User: The target is the SUF system NifU family Fe-S cluster assembly protein from the Terrabacteria group.

Target sequence: MPDRDLEDLYRAILLDHYRNPRRRGRLDGEGVVSADGANPLCGDEITVDLRLDSQGRVVEATFEGTGCSISQASASLMMEYVEGGSAERAQAGVATFQEMMTSGEAPADFGDIEALAGVARFPVRVKCASLGWKTLEQALQVAGRGETRAAGRVTTDERSSGDE

Starting minibinder: SALLRQVLFPAELVFAAPPDPDNQTPAEAEIYARERDRGLREFVAELRRRGLERMTYAEIEAVMIRYEREIHRRYRALVRQ

Predicted structure:
Amino acid sequence: MPDRDLEDLYRAILLDHYRNPRRRGRLDGEGVVSADGANPLCGDEITVDLRLDSQGRVVEATFEGTGCSISQASASLMMEYVEGGSAERAQAGVATFQEMMTSGEAPADFGDIEALAGVARFPVRVKCASLGWKTLEQALQVAGRGETRAAGRVTTDERSSGDE
Amino acid sequence: SALLRQVLFPAELVFAAPPDPDNQTPAEAEIYARERDRGLREFVAELRRRGLERMTYAEIEAVMIRYEREIHRRYRALVRQ
Repeated sequence: MPDRDLEDLYRAILLDHYRNPRRRGRLDGEGVVSADGANPLCGDEITVDLRLDSQGRVVEATFEGTGCSISQASASLMMEYVEGGSAERAQAGVATFQEMMTSGEAPADFGDIEALAGVARFPVRVKCASLGWKTLEQALQVAGRGETRAAGRVTTDERSSGDE
Repeated sequence: SALLRQVLFPAELVFAAPPDPDNQTPAEAEIYARERDRGLREFVAELRRRGLERMTYAEIEAVMIRYEREIHRRYRALVRQ
């Protein structure tokens, strides 16, 4: 049985990240790699931009997108996790997040991201929470290949995803 | 119950989000808050009526999605009147 004070804290953390998203926006220019993701089951969409330095550190990160409160809060927490760290740390975080969504239990030292462990039982919400992290993984793979943008994105409507 | 608390955690997060959060006036936010609270009570009542202990997590989630949509539908109808 979870602690009521802990559940209240986790809910407050997630609501804050939803209402005050960290690093919402776009990046362009030198050193930026980008990837797009979509969850066709719930219609969530996200773009992740990373600015990497010559040593492979993520010196700046942003996301932009539409989606449920859980997908937005998860992306906001992800930004805090990856900015200022190495690409390797970011990749390890992706794996750790995926494990948390499978087990329903947060690992030690995952910080405020552990607030999301409570959605692991709900298949649709797992996809919402995971979208940003899978998109981050794509961006990191692009950077590892020396490219600037992930090839292709399958959406429910390719033209509508470009219509701002 | 512990199961109900586990279900309410994501439900309260999901129901907190209006359909168009960037274009909401303070008066519309008040309307949404009332419809959210109403929808949450109705959601809990529905789970109790169905027998929460006999439902799978997928079934509970389907009900949650339906009530999210109903909250949004009612809200849109009220702000467009």

Advisor: All structures and changes in binding here are predictions, not measurements.

User: The first round is p.Val7Asp + p.Val14Gln. Binder Val7 grazes target Phe122, and Val14 rests against target Arg125. Does the variant bind more tightly than the start?

Advisor: No; predicted binding is far weaker, so the start remains the baseline. No reliable bound arrangement emerges. Losing hydrophobic surface may be responsible, but neither substitution is isolated.

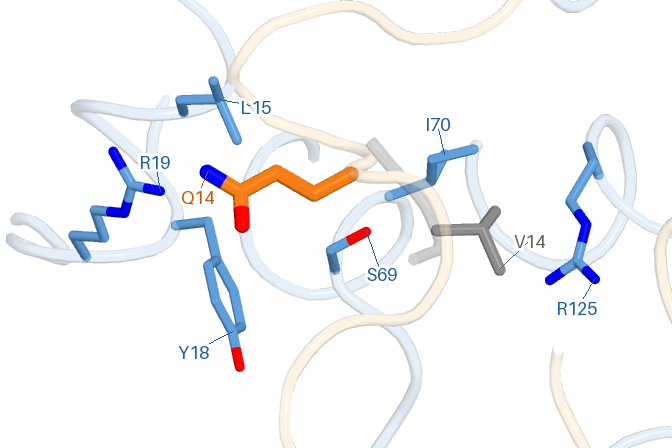
p.Val14Gln overlaid on the earlier pose near target Ile70 and Arg125, with the old side chain gray, the new orange and target residues blue. Dashes in these pictures mark polar contacts in a single prediction; the text counts only contacts that most of the models share.

User: In p.Ala17Ser + p.Val63Leu, binder loop residue Ala17 touches target Tyr18 and Ser69, while Val63 has no lasting contact. Does binding improve?

Advisor: Yes, predicted binding improves, making this the baseline. Ser17 hydrogen-bonds to the backbone of target Ser69, while Leu63 stays off the interface. The hydroxyl plausibly helps, though Leu63 could contribute indirectly.

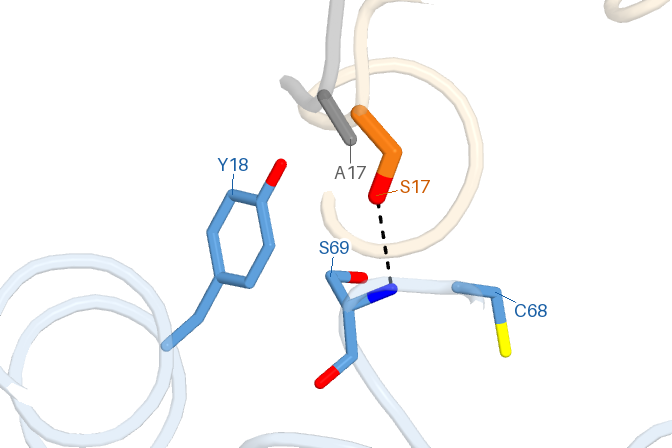
p.Ala17Ser beside target Tyr18, Cys68 and Ser69.

User: Next is p.Pro10Ser + p.Ile60Phe + p.Glu61Asp. Binder Pro10 touches target Phe122, which Ile60 only brushes. Glu61 contacts target residues Phe122 through Arg125, salt-bridging the arginine. Is affinity gained or lost?

Advisor: It gains predicted affinity, and all three carry forward. Binder Phe60, Gln6 and Val7 now lean on target Phe122; Ser10 keeps that contact, and Asp61 keeps the salt bridge. Better enclosure of the target's ring may explain the joint gain.

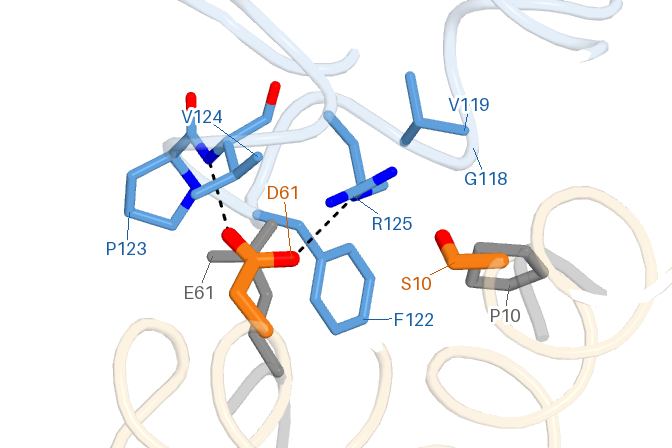
p.Glu61Asp + p.Pro10Ser around target Phe122, Val124 and Arg125.

User: Binder Ser10, in helix 1, touches target Phe122. True or false: p.Ser10Val binds about as well as the baseline?

Advisor: False; it is predicted to bind far better and becomes the baseline. Val10 nestles among target Val119, Phe122 and Arg125. Its compact, nonpolar branch probably fills this hollow better than a hydroxyl does.

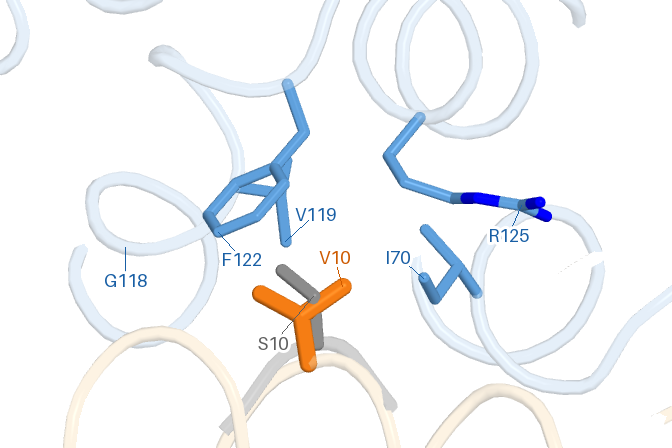
p.Ser10Val among target Val119, Phe122 and Arg125.

User: Binder Arg36, in helix 2, sits near the similarly charged target Arg19. Does p.Arg36Lys bind more tightly?

Advisor: No, computed binding is essentially unchanged, so Arg36 stays. Lys36 makes no persistent contact, suggesting that this swap between positive residues is peripheral.

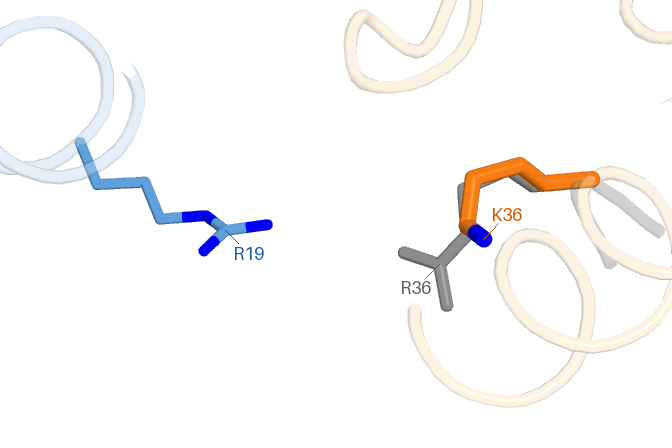
p.Arg36Lys with target Arg19.

User: Binder Asp61, in helix 3, touches target Phe122 and Val124, hydrogen-bonds to the latter's backbone and salt-bridges target Arg125. Does p.Asp61Glu improve binding?

Advisor: No, predicted binding declines, and Asp61 stays. Glu61 hydrogen-bonds to the backbones of target Val124 and Arg125 but lacks the salt bridge, and binder Val7 and Ile65 lose contacts. Glutamate forms that bridge in an earlier design, so its extra length may fit poorly in this particular setting.

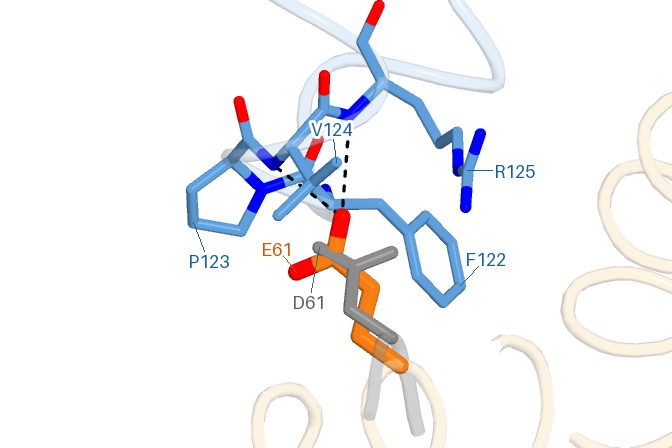
p.Asp61Glu beside target Phe122, Val124 and Arg125.

User: Does p.Asp61Trp, replacing that same salt-bridging aspartate, gain or lose affinity?

Advisor: It loses a great deal of predicted affinity and is dropped. The model finds no convincing placement; a bulky, uncharged ring probably cannot replace a small acid here.

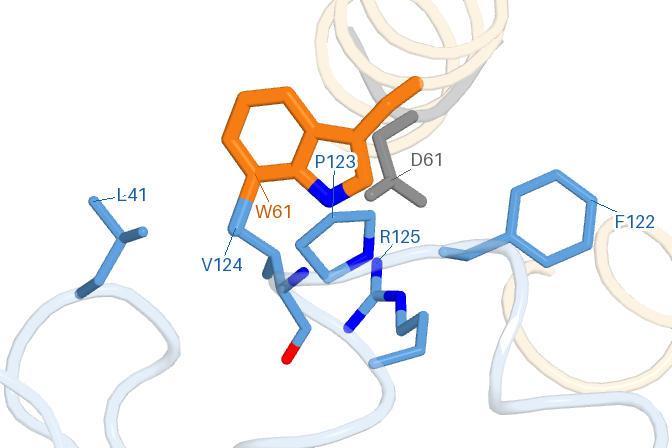
p.Asp61Trp with target Leu41, Phe122, Val124 and Arg125.

User: Binder Glu12 salt-bridges target Arg11. Binder Leu13 touches target Leu14, Leu15 and Ile70, with a backbone hydrogen bond to Ser69. True or false: p.Glu12Trp + p.Leu13Glu leaves binding about equal?

Advisor: False; modelled binding is far worse, and the baseline holds. No dependable complex emerges. Removing a charge pair and putting an acid against a hydrophobic patch could both hurt.

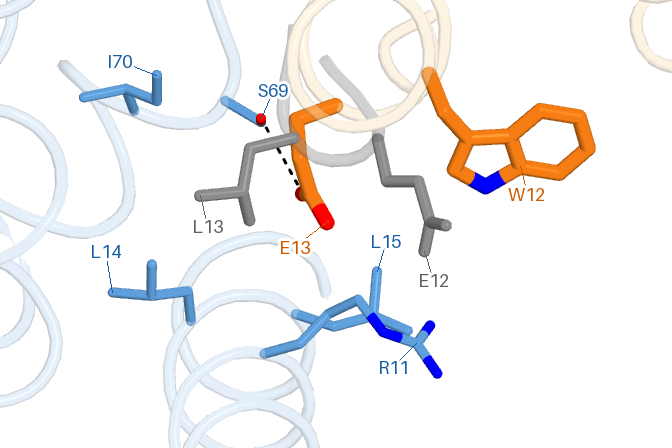
p.Glu12Trp + p.Leu13Glu near target Arg11, Leu14, Leu15 and Ile70.

User: Binder Phe9 lies against target Tyr10, Arg11 and Gly118; Ala16 skims target Leu15, Tyr18 and Ser69. Does p.Phe9Ile + p.Ala16Thr bind more tightly?

Advisor: No; predicted binding is weaker, so neither is kept. Ile9 touches target Glu7 and Arg11, and Thr16 meets target Leu15 and Tyr18. Binder Ser17 switches its hydrogen bond to target Tyr18. That shift or the missing aromatic ring may outweigh the new contacts.

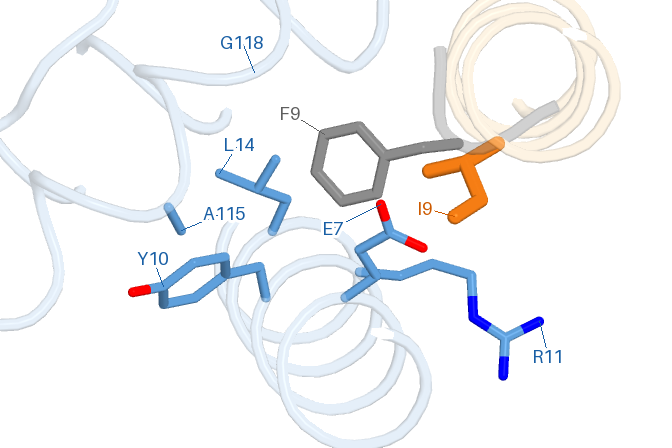
p.Phe9Ile near target Glu7, Tyr10, Arg11 and Gly118.

User: Binder Val10 contacts target Val119, Phe122 and Arg125, and Ser17 bonds to target Ser69. Does p.Val10Asn + p.Ser17Glu improve binding?

Advisor: No, predicted binding declines sharply, and the baseline stands. Asn10 hydrogen-bonds to the backbone of target Gly118 but leaves Arg125. Glu17 trades the hydrogen bond for contact with target Tyr18, and binder Asp22 loses its salt bridge to target Arg24. Burying a polar amide may add to these costs.

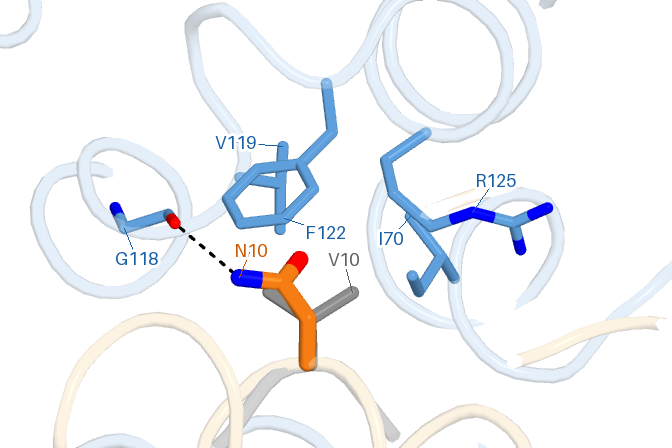
p.Val10Asn among target Gly118, Val119, Phe122 and Arg125.

User: Binder Tyr57 rests on target Arg121 and Phe122, and Phe60 also meets that phenylalanine. Does p.Tyr57Lys + p.Phe60Arg gain or lose affinity?

Advisor: It loses predicted affinity heavily and is discarded. Lys57 scarcely reaches target Arg121, and Arg60 holds no stable contact. The pair likely sacrifices aromatic packing while bringing positive charge to an already positive surface.

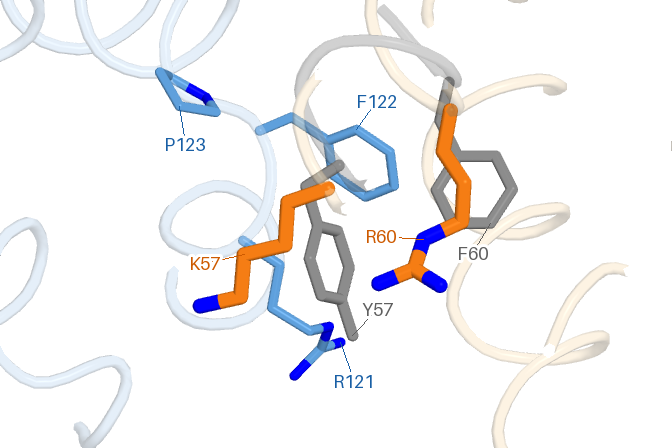
p.Tyr57Lys + p.Phe60Arg beside target Arg121, Phe122 and Pro123.

User: Binder Glu12 and Asp61 pair with target Arg11 and Arg125, respectively. True or false: p.Glu12Gln + p.Asp61Gln roughly matches the baseline?

Advisor: False; computed binding is far worse, so both acids stay. Gln12 hydrogen-bonds to target Arg11 and Gln61 touches target Val124, but both salt bridges vanish. Charge appears important, though each position's share is unresolved.

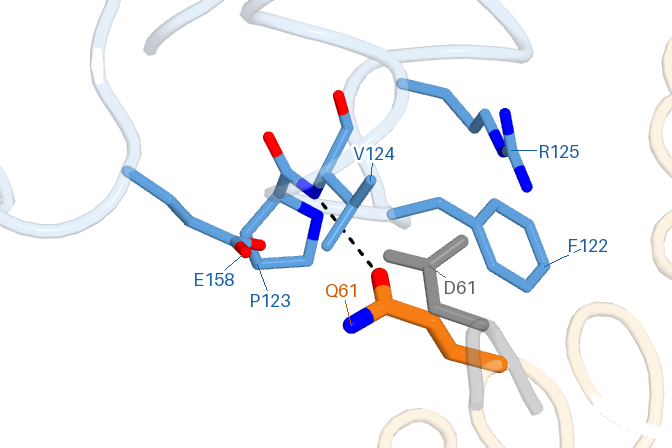
p.Asp61Gln near target Phe122, Val124 and Arg125.

User: Consider p.Ser17Ala + p.Ala45Arg + p.Tyr57Asp. Binder Ser17 bonds to target Ser69, Ala45 lies off the interface, and Tyr57 touches target Arg121 and Phe122. Is binding tighter?

Advisor: No; it is predicted to be far weaker, and none carries forward. Ala17 touches target Tyr18 without the hydrogen bond, and Arg45 finds no regular partner. Asp57 salt-bridges target Arg121 but leaves Phe122. The new charge pair apparently cannot offset the losses.

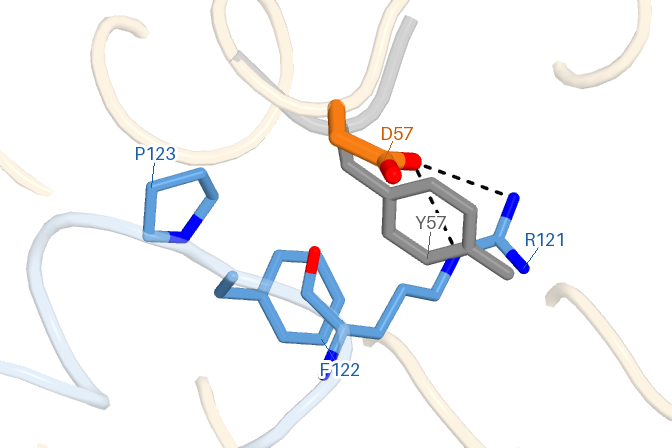
p.Tyr57Asp beside target Arg121, Phe122 and Pro123.

User: Does p.Tyr57Asp + p.Phe60Val, replacing both binder rings against target Phe122, improve binding?

Advisor: No, modelled binding declines, and the rings stay. Both new residues touch target Phe122, and Asp57 salt-bridges target Arg121. However, binder Gln6, Val7 and Asp61 lose contact with target Phe122, suggesting a looser enclosure.

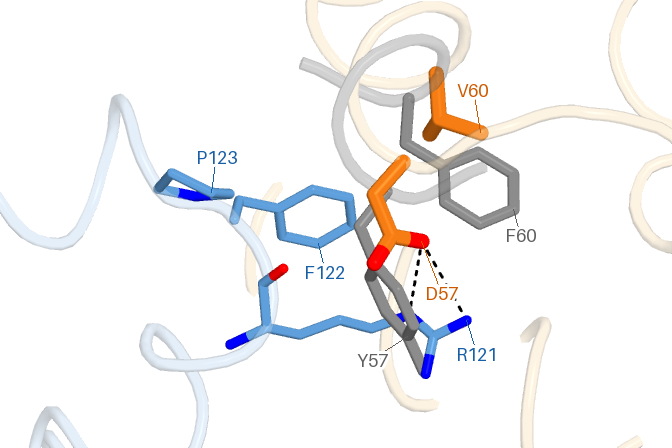
p.Tyr57Asp + p.Phe60Val near target Arg121, Phe122 and Pro123.

User: Binder Phe9 contacts target Tyr10, Arg11 and Gly118; Val10 contacts target Val119, Phe122 and Arg125; Ala45 has no steady partner. True or false: p.Phe9Tyr + p.Val10Leu + p.Ala45Arg binds about as well as the baseline?

Advisor: False; predicted binding is far worse, and the baseline remains. Tyr9 shifts toward target Leu14 and hydrogen-bonds to the backbone of target Ala115. Leu10 misses target Val119, Arg45 stays uninvolved, and binder Ser17 loses its bond to target Ser69. The larger side chains may displace helix 1.

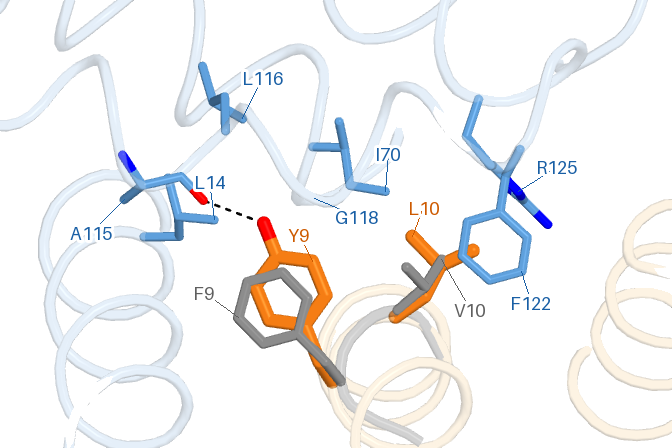
p.Phe9Tyr + p.Val10Leu among target Leu14, Ala115, Phe122 and Arg125.

User: Which design is best overall, and what does this target want?

Advisor: The round four design, predicted to bind far better than the start, carries p.Pro10Val + p.Ala17Ser + p.Ile60Phe + p.Glu61Asp + p.Val63Leu.

Its sequence: SALLRQVLFVAELVFASPPDPDNQTPAEAEIYARERDRGLREFVAELRRRGLERMTYAEFDALMIRYEREIHRRYRALVRQ

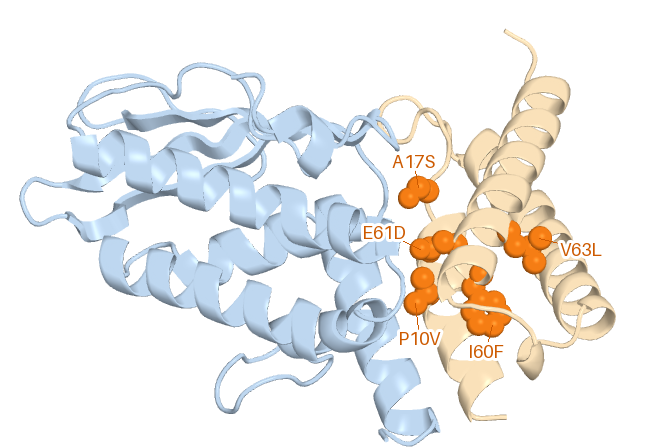
The final complex, with the target pale blue, the binder pale orange and side chains differing from the start as orange spheres.

The predictions favor surrounding target Phe122 with nonpolar side chains while pairing acids with target arginines. Single substitutions give the clearest support to compact, hydrophobic Val10 and short, acidic Asp61 on the binder.

Combined substitutions suggest keeping aromatic rings at binder positions 9, 57 and 60, hydrophobic Val7, Leu13 and Val14, acidic Glu12 facing target Arg11, and a small hydrogen-bonding Ser17 beside target Ser69.

The predictions disfavor polar or charged replacements at the hydrophobic contacts, positive charge near target Arg121, and longer or neutral side chains at binder position 61. A new hydrogen bond or salt bridge need not help when existing packing is lost with it.